How does a small helical protein hold on to a surface that is both greasy and positively charged? That is the problem posed by our target, a DUF7793 domain-containing protein from Bacteroidota. Its site mixes leucines, isoleucines and a phenylalanine, which favor burial, with lysines and arginines, whose tips need water or a polar partner.

The target sequence is: MKKIITKTAEFSLDKRGFLKIVFLNNTEDIDESEVNIHIKAAGEIAGYSKLAVLADVRLGSHSIDKKAKEMIATYNMKKAEAIIINSLAHRIIGNFYLKLSKRMNKNFPVKLFLNEKEAIQWLLTYV

We start from this 90-residue minibinder: SREDEERRAFLDAVLENASEAELERILGSYPIFRIADEIGSADDKAVWSNPRIERALDDASDYLVDERYREAFEAFREQVDLAIELKARR

The two are predicted to dock like this:
């Protein structure tokens, strides 16, 4: 199974057909350079096609600068995105991301989940 | 608690003293939002799901998207105030 690990996240293809991104337990910043690395990693794992995406941020404490957030919010090679959170800090940051994504005319659904099973159940409807 | 009052006072001092540019930098940093977790835990449904806290969060997010950083920080401060108030009632 192919995996790509960056400073902040591990990318892999889940056997159920979605891109899985697990954020690492560290406080590295996510800047423009790191987002470009994420985009390349996602493309390599996904064969440069649109996939449903599971983003697990539960272990991460990464600050994301403004330009990096805008790059993530405008990235459209996703069929849907489920984000797994477990903290109020993640909820605040995630809600901002959802609103920014709507501003940037993102054309796929994004949803926050407190529960991995519910996230995957929802995400699989888009696989 | 005394720690919660110190957190509230810290946010008040930031709001009173920081420039718009400083607020932008502060609101772009994960650590400022950790204050919310220090007051309420993920399993504290009374705080986590309260409609007034949800409205403050939604307002903060709208202000952030519009680059209205002082107003965003005020909304975050309100969220913290409400969390402390709800925690004290239990």
């Amino acid at each position: 199974m192919k995996k790509i690990i960056t400073k902040t996240a591990e990318f892999s293809l889940d056997k159920r057909g979605f891109l899985k991104i697990v954020f690492l337990n560290n406080t590295e910043d996510i800047d423009e350079s790191e987002v470009n690395i994420h985009i390349k990693a996602a493309g390599e794992i996904a064969g440069y096609s649109k996939l449903a995406v599971l983003a697990d941020v539960r272990l991460g404490s990464h600050s994301i600068d403004k330009k990096a957030k805008e790059m993530i919010a405008t990235y459209n090679m996703k069929k849907a995105e489920a984000i797994i959170i477990n903290s109020l800090a993640h909820r605040i940051i995630g809600n901002f991301y959802l609103k920014l994504s709507k501003r940037m005319n993102k054309n796929f659904p994004v949803k926050l989940f407190l529960n991995e099973k519910e996230a995957i159940q929802w995400l699989l409807t888009y696989v | 608690s005394r720690e919660d009052e110190e957190r509230r006072a810290f946010l008040d001092a930031v709001l009173e003293n920081a420039s718009e540019a400083e607020l932008e930098r502060i609101l772009g940093s994960y650590p400022i939002f950790r204050i919310a977790d220090e007051i309420g835990s993920a399993d504290d449904k009374a705080v986590w799901s309260n409609p007034r806290i949800e409205r403050a969060l939604d307002d903060a997010s709208d202000y952030l998207v519009d680059e209205r950083y002082r107003e965003a920080f005020e909304a975050f401060r309100e969220q913290v105030d409400l969390a402390i108030e709800l925690k004290a009632r239990r």

Nothing here is measured in a lab: the structures are computed, and so is every effect we call.

The binder's third helix lies against the target's Leu88, Ala89, Ile92 and Ile93, while its fifth follows Arg91, Asn95, Phe96, Lys99 and Arg103. At each step, we make one or two substitutions in the working design, the best so far, and compare the result with it.

## Step 1: Position 67

We begin with methionine in place of the binder's Glu67, a loop residue that forms a salt bridge with the target's Lys66 but also sits near its Glu70.

Predicted affinity is essentially unchanged, so glutamate stays. Methionine only grazes Lys66. Losing an attraction and a repulsion together may roughly cancel out.

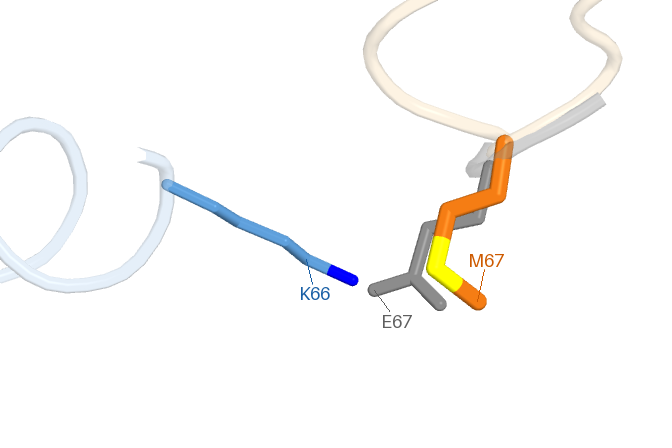
Methionine in place of Glu67 beside the target's Lys66, with the old side chain gray, the new one orange and target residues blue. In every panel, a dashed line is a polar contact in that particular model; some don't hold up in repeat predictions, and the text doesn't count them.

## Step 2: Positions 30 and 31

Next come histidine in place of Tyr30 and aspartate in place of Pro31, in the third helix. The tyrosine rests against the target's Ser61, Ser63, Ala89, His90 and Ile93, and its backbone hydrogen-bonds to Ser63. The proline just brushes Ser63.

The predicted effect is negative, and we keep neither. Histidine hardly reaches Ser63, and aspartate finds no stable partner. Losing the tyrosine's broad contact is a plausible cause, though aspartate may contribute.

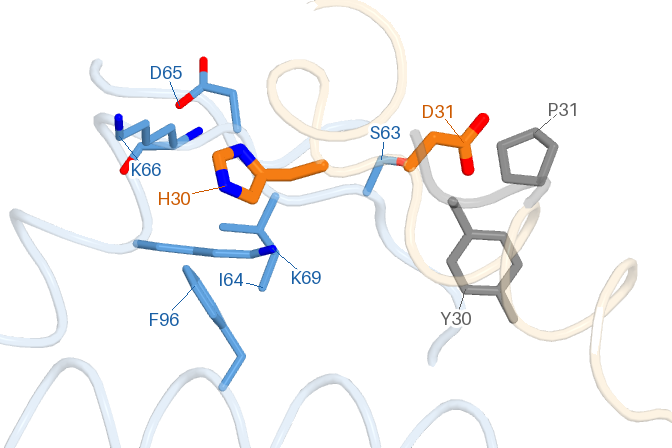
Histidine and aspartate in place of Tyr30 and Pro31, with the old binder laid onto the new pose near the target's Ser63, Ile64 and Lys66.

## Step 3: Positions 24 and 58

Now we put arginine in place of Glu24, which lightly touches the target's Lys66, and threonine in place of Asp58, which forms a salt bridge with its Lys99.

Predicted affinity falls sharply, and the pair is dropped. No reliable binding arrangement emerges. Both substitutions remove negative charge near a lysine, which could explain the loss, but we cannot separate them.

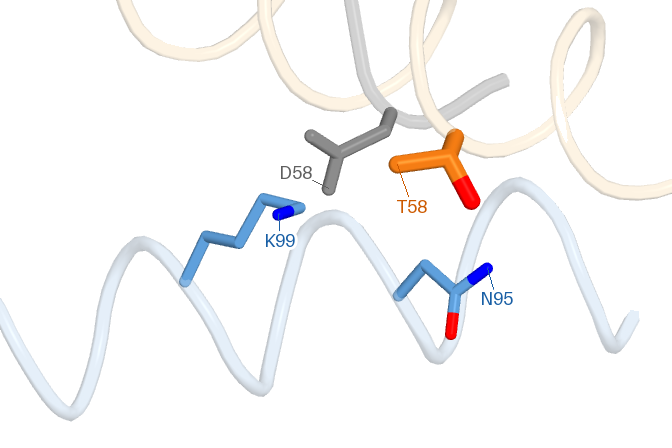
Threonine in place of Asp58, with the target's Asn95 and Lys99.

## Step 4: Positions 30 and 37

Here we try proline in place of Tyr30, with its broad contact around the target's Ile93, and tyrosine in place of Asp37, which hydrogen-bonds to the target's backbone at Leu88 and Ala89.

The pair is predicted to weaken binding greatly and is discarded. The binder's placement becomes uncertain. Proline lacks both an aromatic ring and a backbone NH, while tyrosine cannot mimic a compact carboxylate, so either could be responsible.

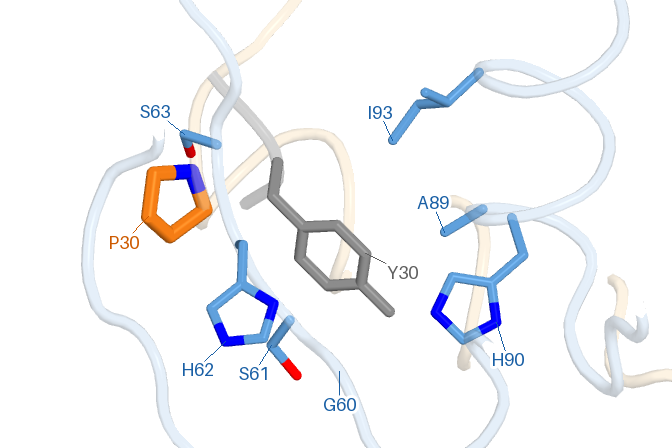
Proline in place of Tyr30, laid onto the earlier pose near the target's Ser61, Ser63, His90 and Ile93.

## Step 5: Position 66

What about arginine in place of the binder's Asp66, which forms a salt bridge with the target's Arg103?

The predicted effect is about neutral, and aspartate stays. The new arginine scarcely meets Arg103. This bridge, at the end of the fifth helix, probably contributes little, perhaps because water competes for both charges.

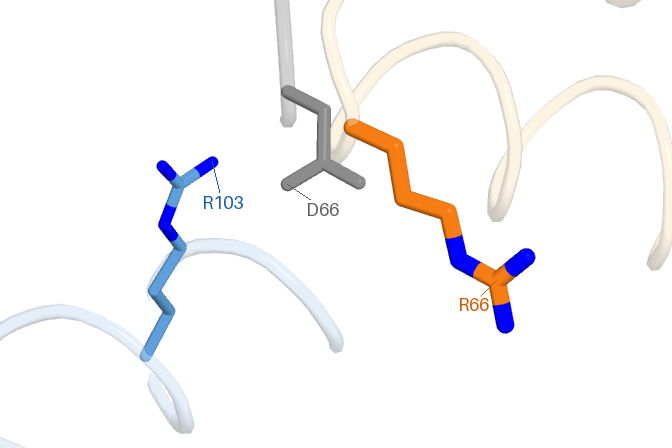
Arginine in place of Asp66, with the target's Arg103.

## Step 6: Position 31

We put tryptophan in place of Pro31, whose only contact is a glancing one with the target's Ser63.

The predicted effect is strongly negative, so proline remains. There is no trustworthy complex to inspect, and so faint a contact does not explain the result. Proline may shape the start of the third helix, or tryptophan may not fit.

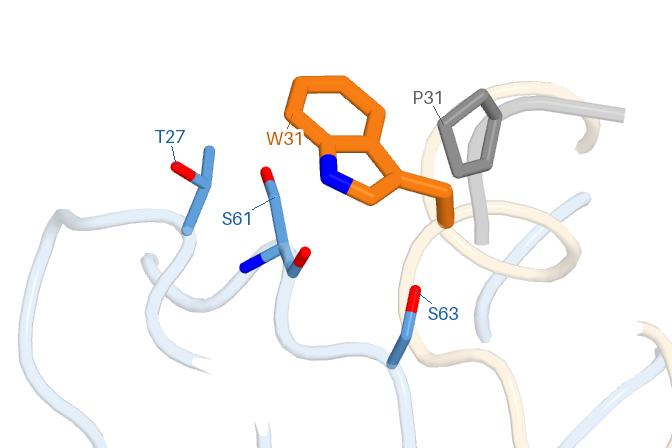
Tryptophan in place of Pro31, laid onto the earlier pose near the target's Thr27, Ser61 and Ser63.

## Step 7: Positions 33 and 54

This step places tyrosine in place of Phe33, which lies on the target's Ala89, Ile92 and Ile93, and aspartate in place of Glu54, the salt-bridge partner of its Arg91.

Predicted affinity rises, and both enter the working design. The ring keeps its three neighbors, the salt bridge survives, and the binder's Asp37 gains contact with Ala89. A subtly better fit is possible, but these contacts do not tell us which substitution helps.

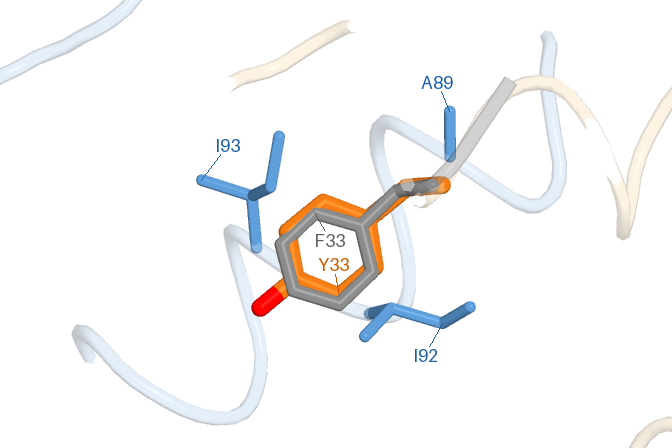
Tyrosine in place of Phe33, with the target's Ala89, Ile92 and Ile93.

## Step 8: Positions 36 and 64

Consider glutamate in place of Ala36, which touches the target's Leu88, together with tyrosine in place of Leu64, which rests on its Phe96.

This combination is predicted to weaken binding, and we set it aside. Tyrosine keeps the Phe96 contact. Glutamate lies against Leu88 and Ile92, and neighboring Asp37 loses both hydrogen bonds to the target's backbone. A charge crowded onto hydrophobic surface is a likely culprit, though it is not tested alone.

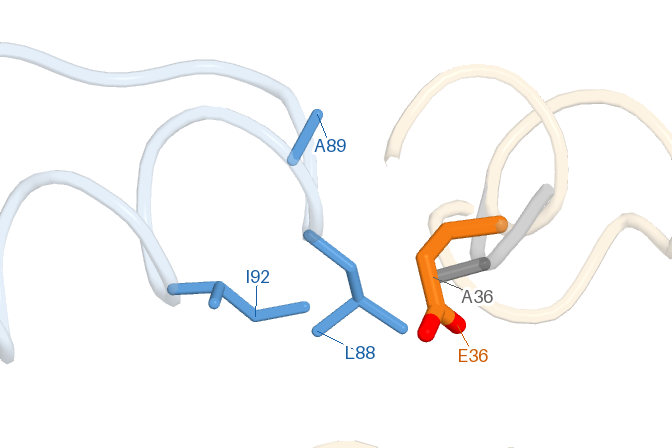
Glutamate in place of Ala36, with the target's Leu88, Ala89 and Ile92.

## Step 9: Positions 54 and 60

In the fifth helix, we try glutamine in place of Asp54, which pairs with the target's Arg91, and tryptophan in place of Ala60, which has no regular target contact.

Predicted affinity falls steeply, and neither is retained. The complex cannot be modelled with confidence. Glutamine gives up the charge that both acids supplied, and tryptophan may crowd the helix; either might account for it.

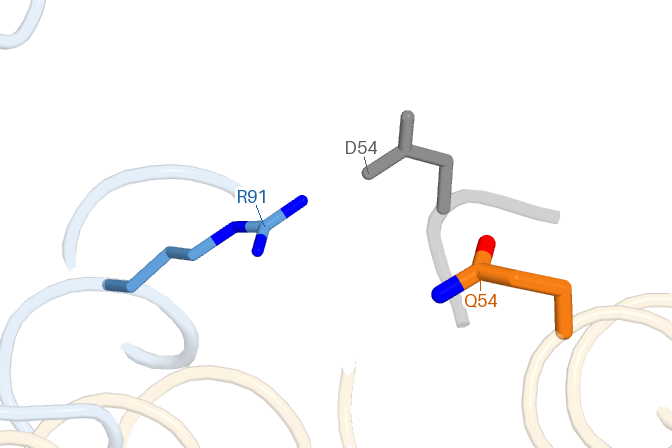
Glutamine in place of Asp54, laid onto the earlier pose beside the target's Arg91.

## Step 10: Position 83

In the sixth helix comes valine in place of Ala83, which makes no lasting contact with the target.

Predicted affinity holds about level, and we keep alanine. Valine makes no lasting contact either, so its extra carbons presumably have nothing to offer the interface.

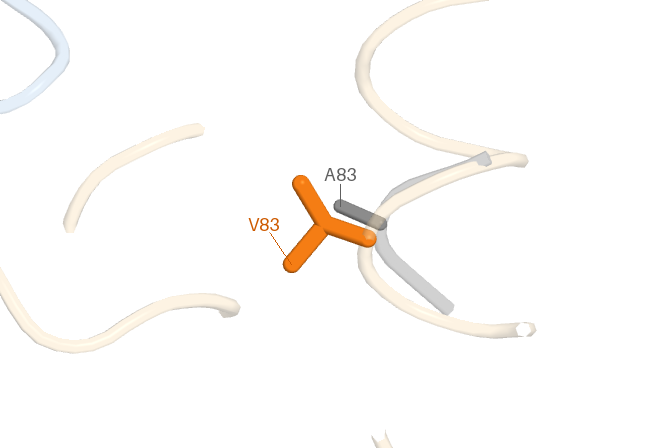
Valine in place of Ala83, with no target residue close enough to be drawn.

## Step 11: Position 57

Now take isoleucine in place of Leu57. The leucine sits against the target's Arg91 and Ile92, with a backbone hydrogen bond to its Asn95.

The predicted effect is positive, and isoleucine joins the working design. It nestles against all three residues, without that hydrogen bond, and the binder's Gln79 regains contact with Ile92. Since the two side chains are isomers, shape is the likely explanation.

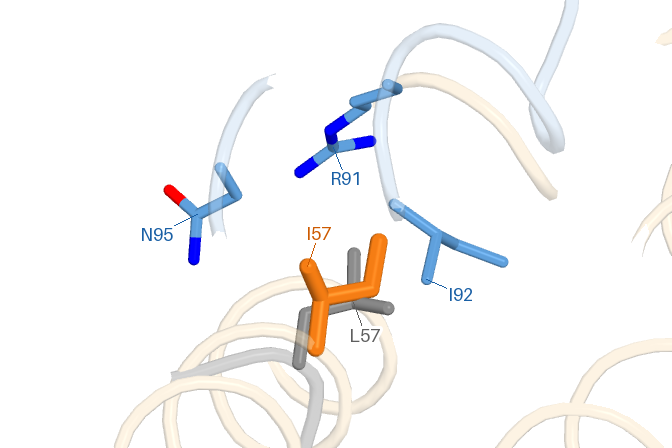
Isoleucine in place of Leu57, with the target's Arg91, Ile92 and Asn95.

## Step 12: Position 65

We turn to glutamate in place of Val65, which fits among the target's Phe96, Lys99, Leu100 and Arg103.

This is predicted to weaken binding severely, so valine stays. Glutamate forms a salt bridge with Arg103 but loses the other three neighbors. Despite the nearby positive charges, this spot seems to need nonpolar contact, which the carbon stems of lysine and arginine can also provide.

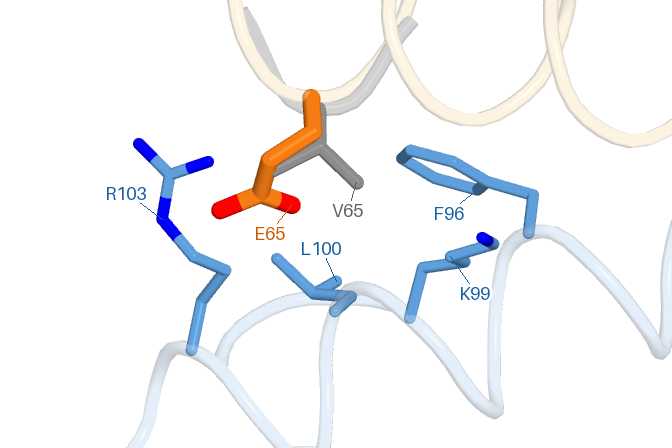
Glutamate in place of Val65, with the target's Phe96, Lys99, Leu100 and Arg103.

## Step 13: Positions 64 and 65

Here we have methionine in place of both Leu64 and Val65, which share the target's Phe96; the valine also touches Lys99, Leu100 and Arg103.

Predicted affinity falls, and the originals remain. The methionines keep all those neighbors, and the backbone at 65 adds a hydrogen bond to Arg103, so the contacts do not explain the decline. Flexible side chains may cost more to hold still.

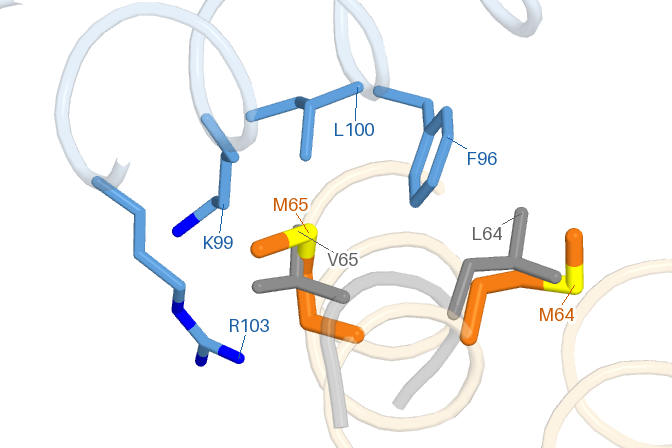
Methionines in place of Leu64 and Val65, with the target's Phe96, Lys99, Leu100 and Arg103.

## Step 14: Positions 42 and 64

Next is aspartate in place of Ala42, a loop residue skimming the target's Asn86, with lysine in place of Leu64, which leans on its Phe96.

The predicted effect is large and negative, and we drop both. No dependable pose is found. Lysine brings positive charge to a hydrophobic contact in already positive surroundings, a plausible problem, although aspartate may share the blame.

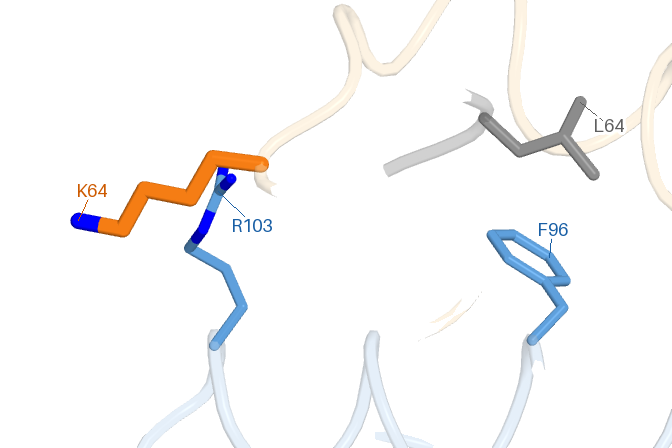
Lysine in place of Leu64, laid onto the earlier pose near the target's Phe96 and Arg103.

## Step 15: Positions 30 and 45

We try glycine in place of Tyr30, whose ring spans the target's surface from Ser61 to Ile93, and aspartate in place of Lys45, which has no consistent target contact.

Predicted affinity falls a long way, and neither is adopted. Glycine retains only the backbone hydrogen bond to the target's Ser63, and the new aspartate finds no partner. The binder's Asp37 also loses its bonds to the target's backbone, suggesting that the missing ring helped seat the third helix.

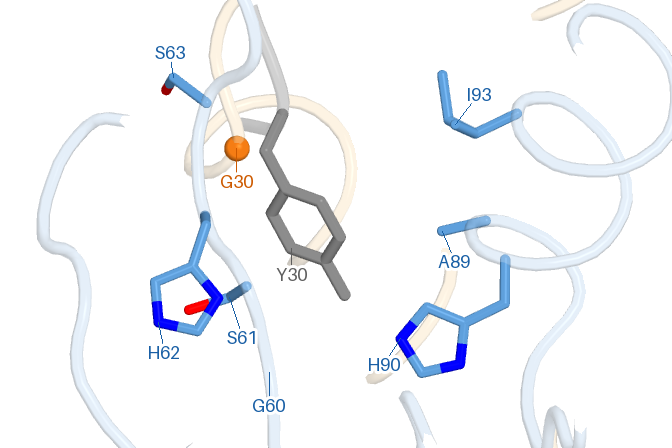
Glycine in place of Tyr30, with the target's Ser61, Ser63, Ala89, His90 and Ile93.

## Step 16: Positions 30 and 67

This time, histidine in place of Tyr30, with its five target neighbors, accompanies tyrosine in place of Glu67, the partner of the target's Lys66.

Together they are predicted to weaken binding, so the working design stands. Histidine keeps the target's Ser61, Ile93 and the bond to Ser63, but loses Ala89 and His90. The new tyrosine hardly touches Lys66. Because methionine at 67 made little difference, suspicion falls mainly on the smaller ring at 30.

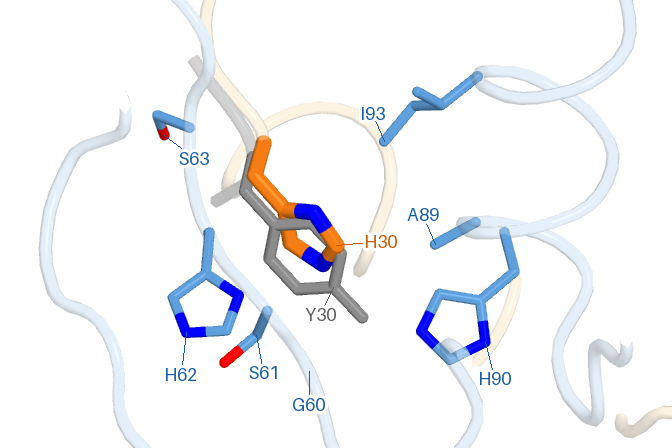
Histidine in place of Tyr30, with the target's Ser61, Ser63, Ala89, His90 and Ile93.

## Step 17: Positions 7 and 64

Now we put tyrosine in place of Arg7, a first-helix residue with no steady target contact, and tyrosine in place of Leu64, which lies on the target's Phe96.

The pair is predicted to strengthen binding, and we carry both forward. Tyr7 still has no target partner. Tyr64 keeps Phe96, reaches the target's Lys66 and Lys69, and hydrogen-bonds to Lys69. The binder's Gly28 gains a backbone hydrogen bond with the target's Ile64, and Tyr33 meets Phe96 as Val65 leaves it.

A ring with a polar tip plausibly suits this border between hydrophobic and charged surface. Yet Tyr64 was also in the unfavorable pair of step 8, so context seems to matter, and we cannot exclude a role for Tyr7.

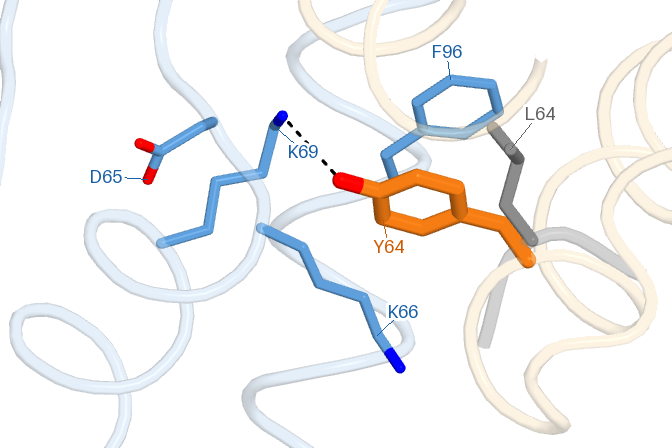
Tyrosine in place of Leu64, with the target's Asp65, Lys66, Lys69 and Phe96.

## What the target asks of a binder

The best design overall carries Tyr7, Tyr33, Asp54, Ile57 and Tyr64. Its interface is modelled with confidence, and its predicted affinity is far above that of the start.

Its sequence is: SREDEEYRAFLDAVLENASEAELERILGSYPIYRIADEIGSADDKAVWSNPRIDRAIDDASDYYVDERYREAFEAFREQVDLAIELKARR

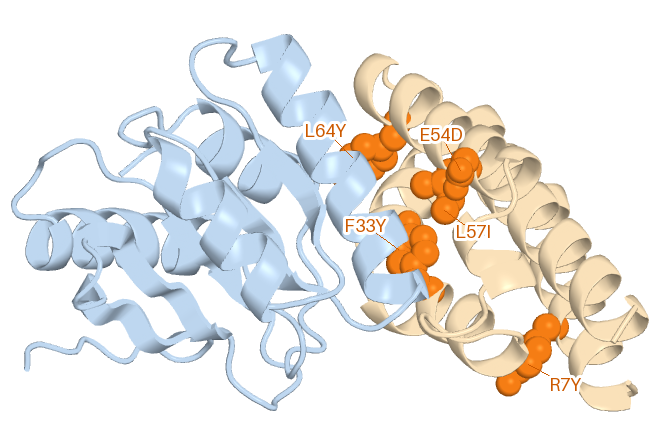
The whole final complex, with the target pale blue, the binder pale orange and side chains that differ from the start as orange spheres.

The predictions favor a closely fitted nonpolar center. On the binder, that means tyrosines at 30 and 33 over the target's Ala89 and Ile93, isoleucine at 57 against Ile92, and compact valine at 65 beside Leu100. Tyrosine at 64 can link the target's Phe96 to Lys69. The binder's Trp48 also makes broad contact around Leu88 and Arg91, though it is never varied.

Around that center, the favored designs keep binder acids: Asp37 toward the target's backbone, Asp54 toward Arg91 and Asp58 toward Lys99, although each is altered only in a paired substitution. The outlying salt bridges from positions 66 and 67 appear individually dispensable.

The predictions argue against shrinking Tyr30, putting tryptophan at 31 and, more tentatively, placing charges at 36 or 64 or methionines at 64 and 65 together. They also warn against an acid at 65, where a new salt bridge does not appear to repay the lost hydrophobic contact.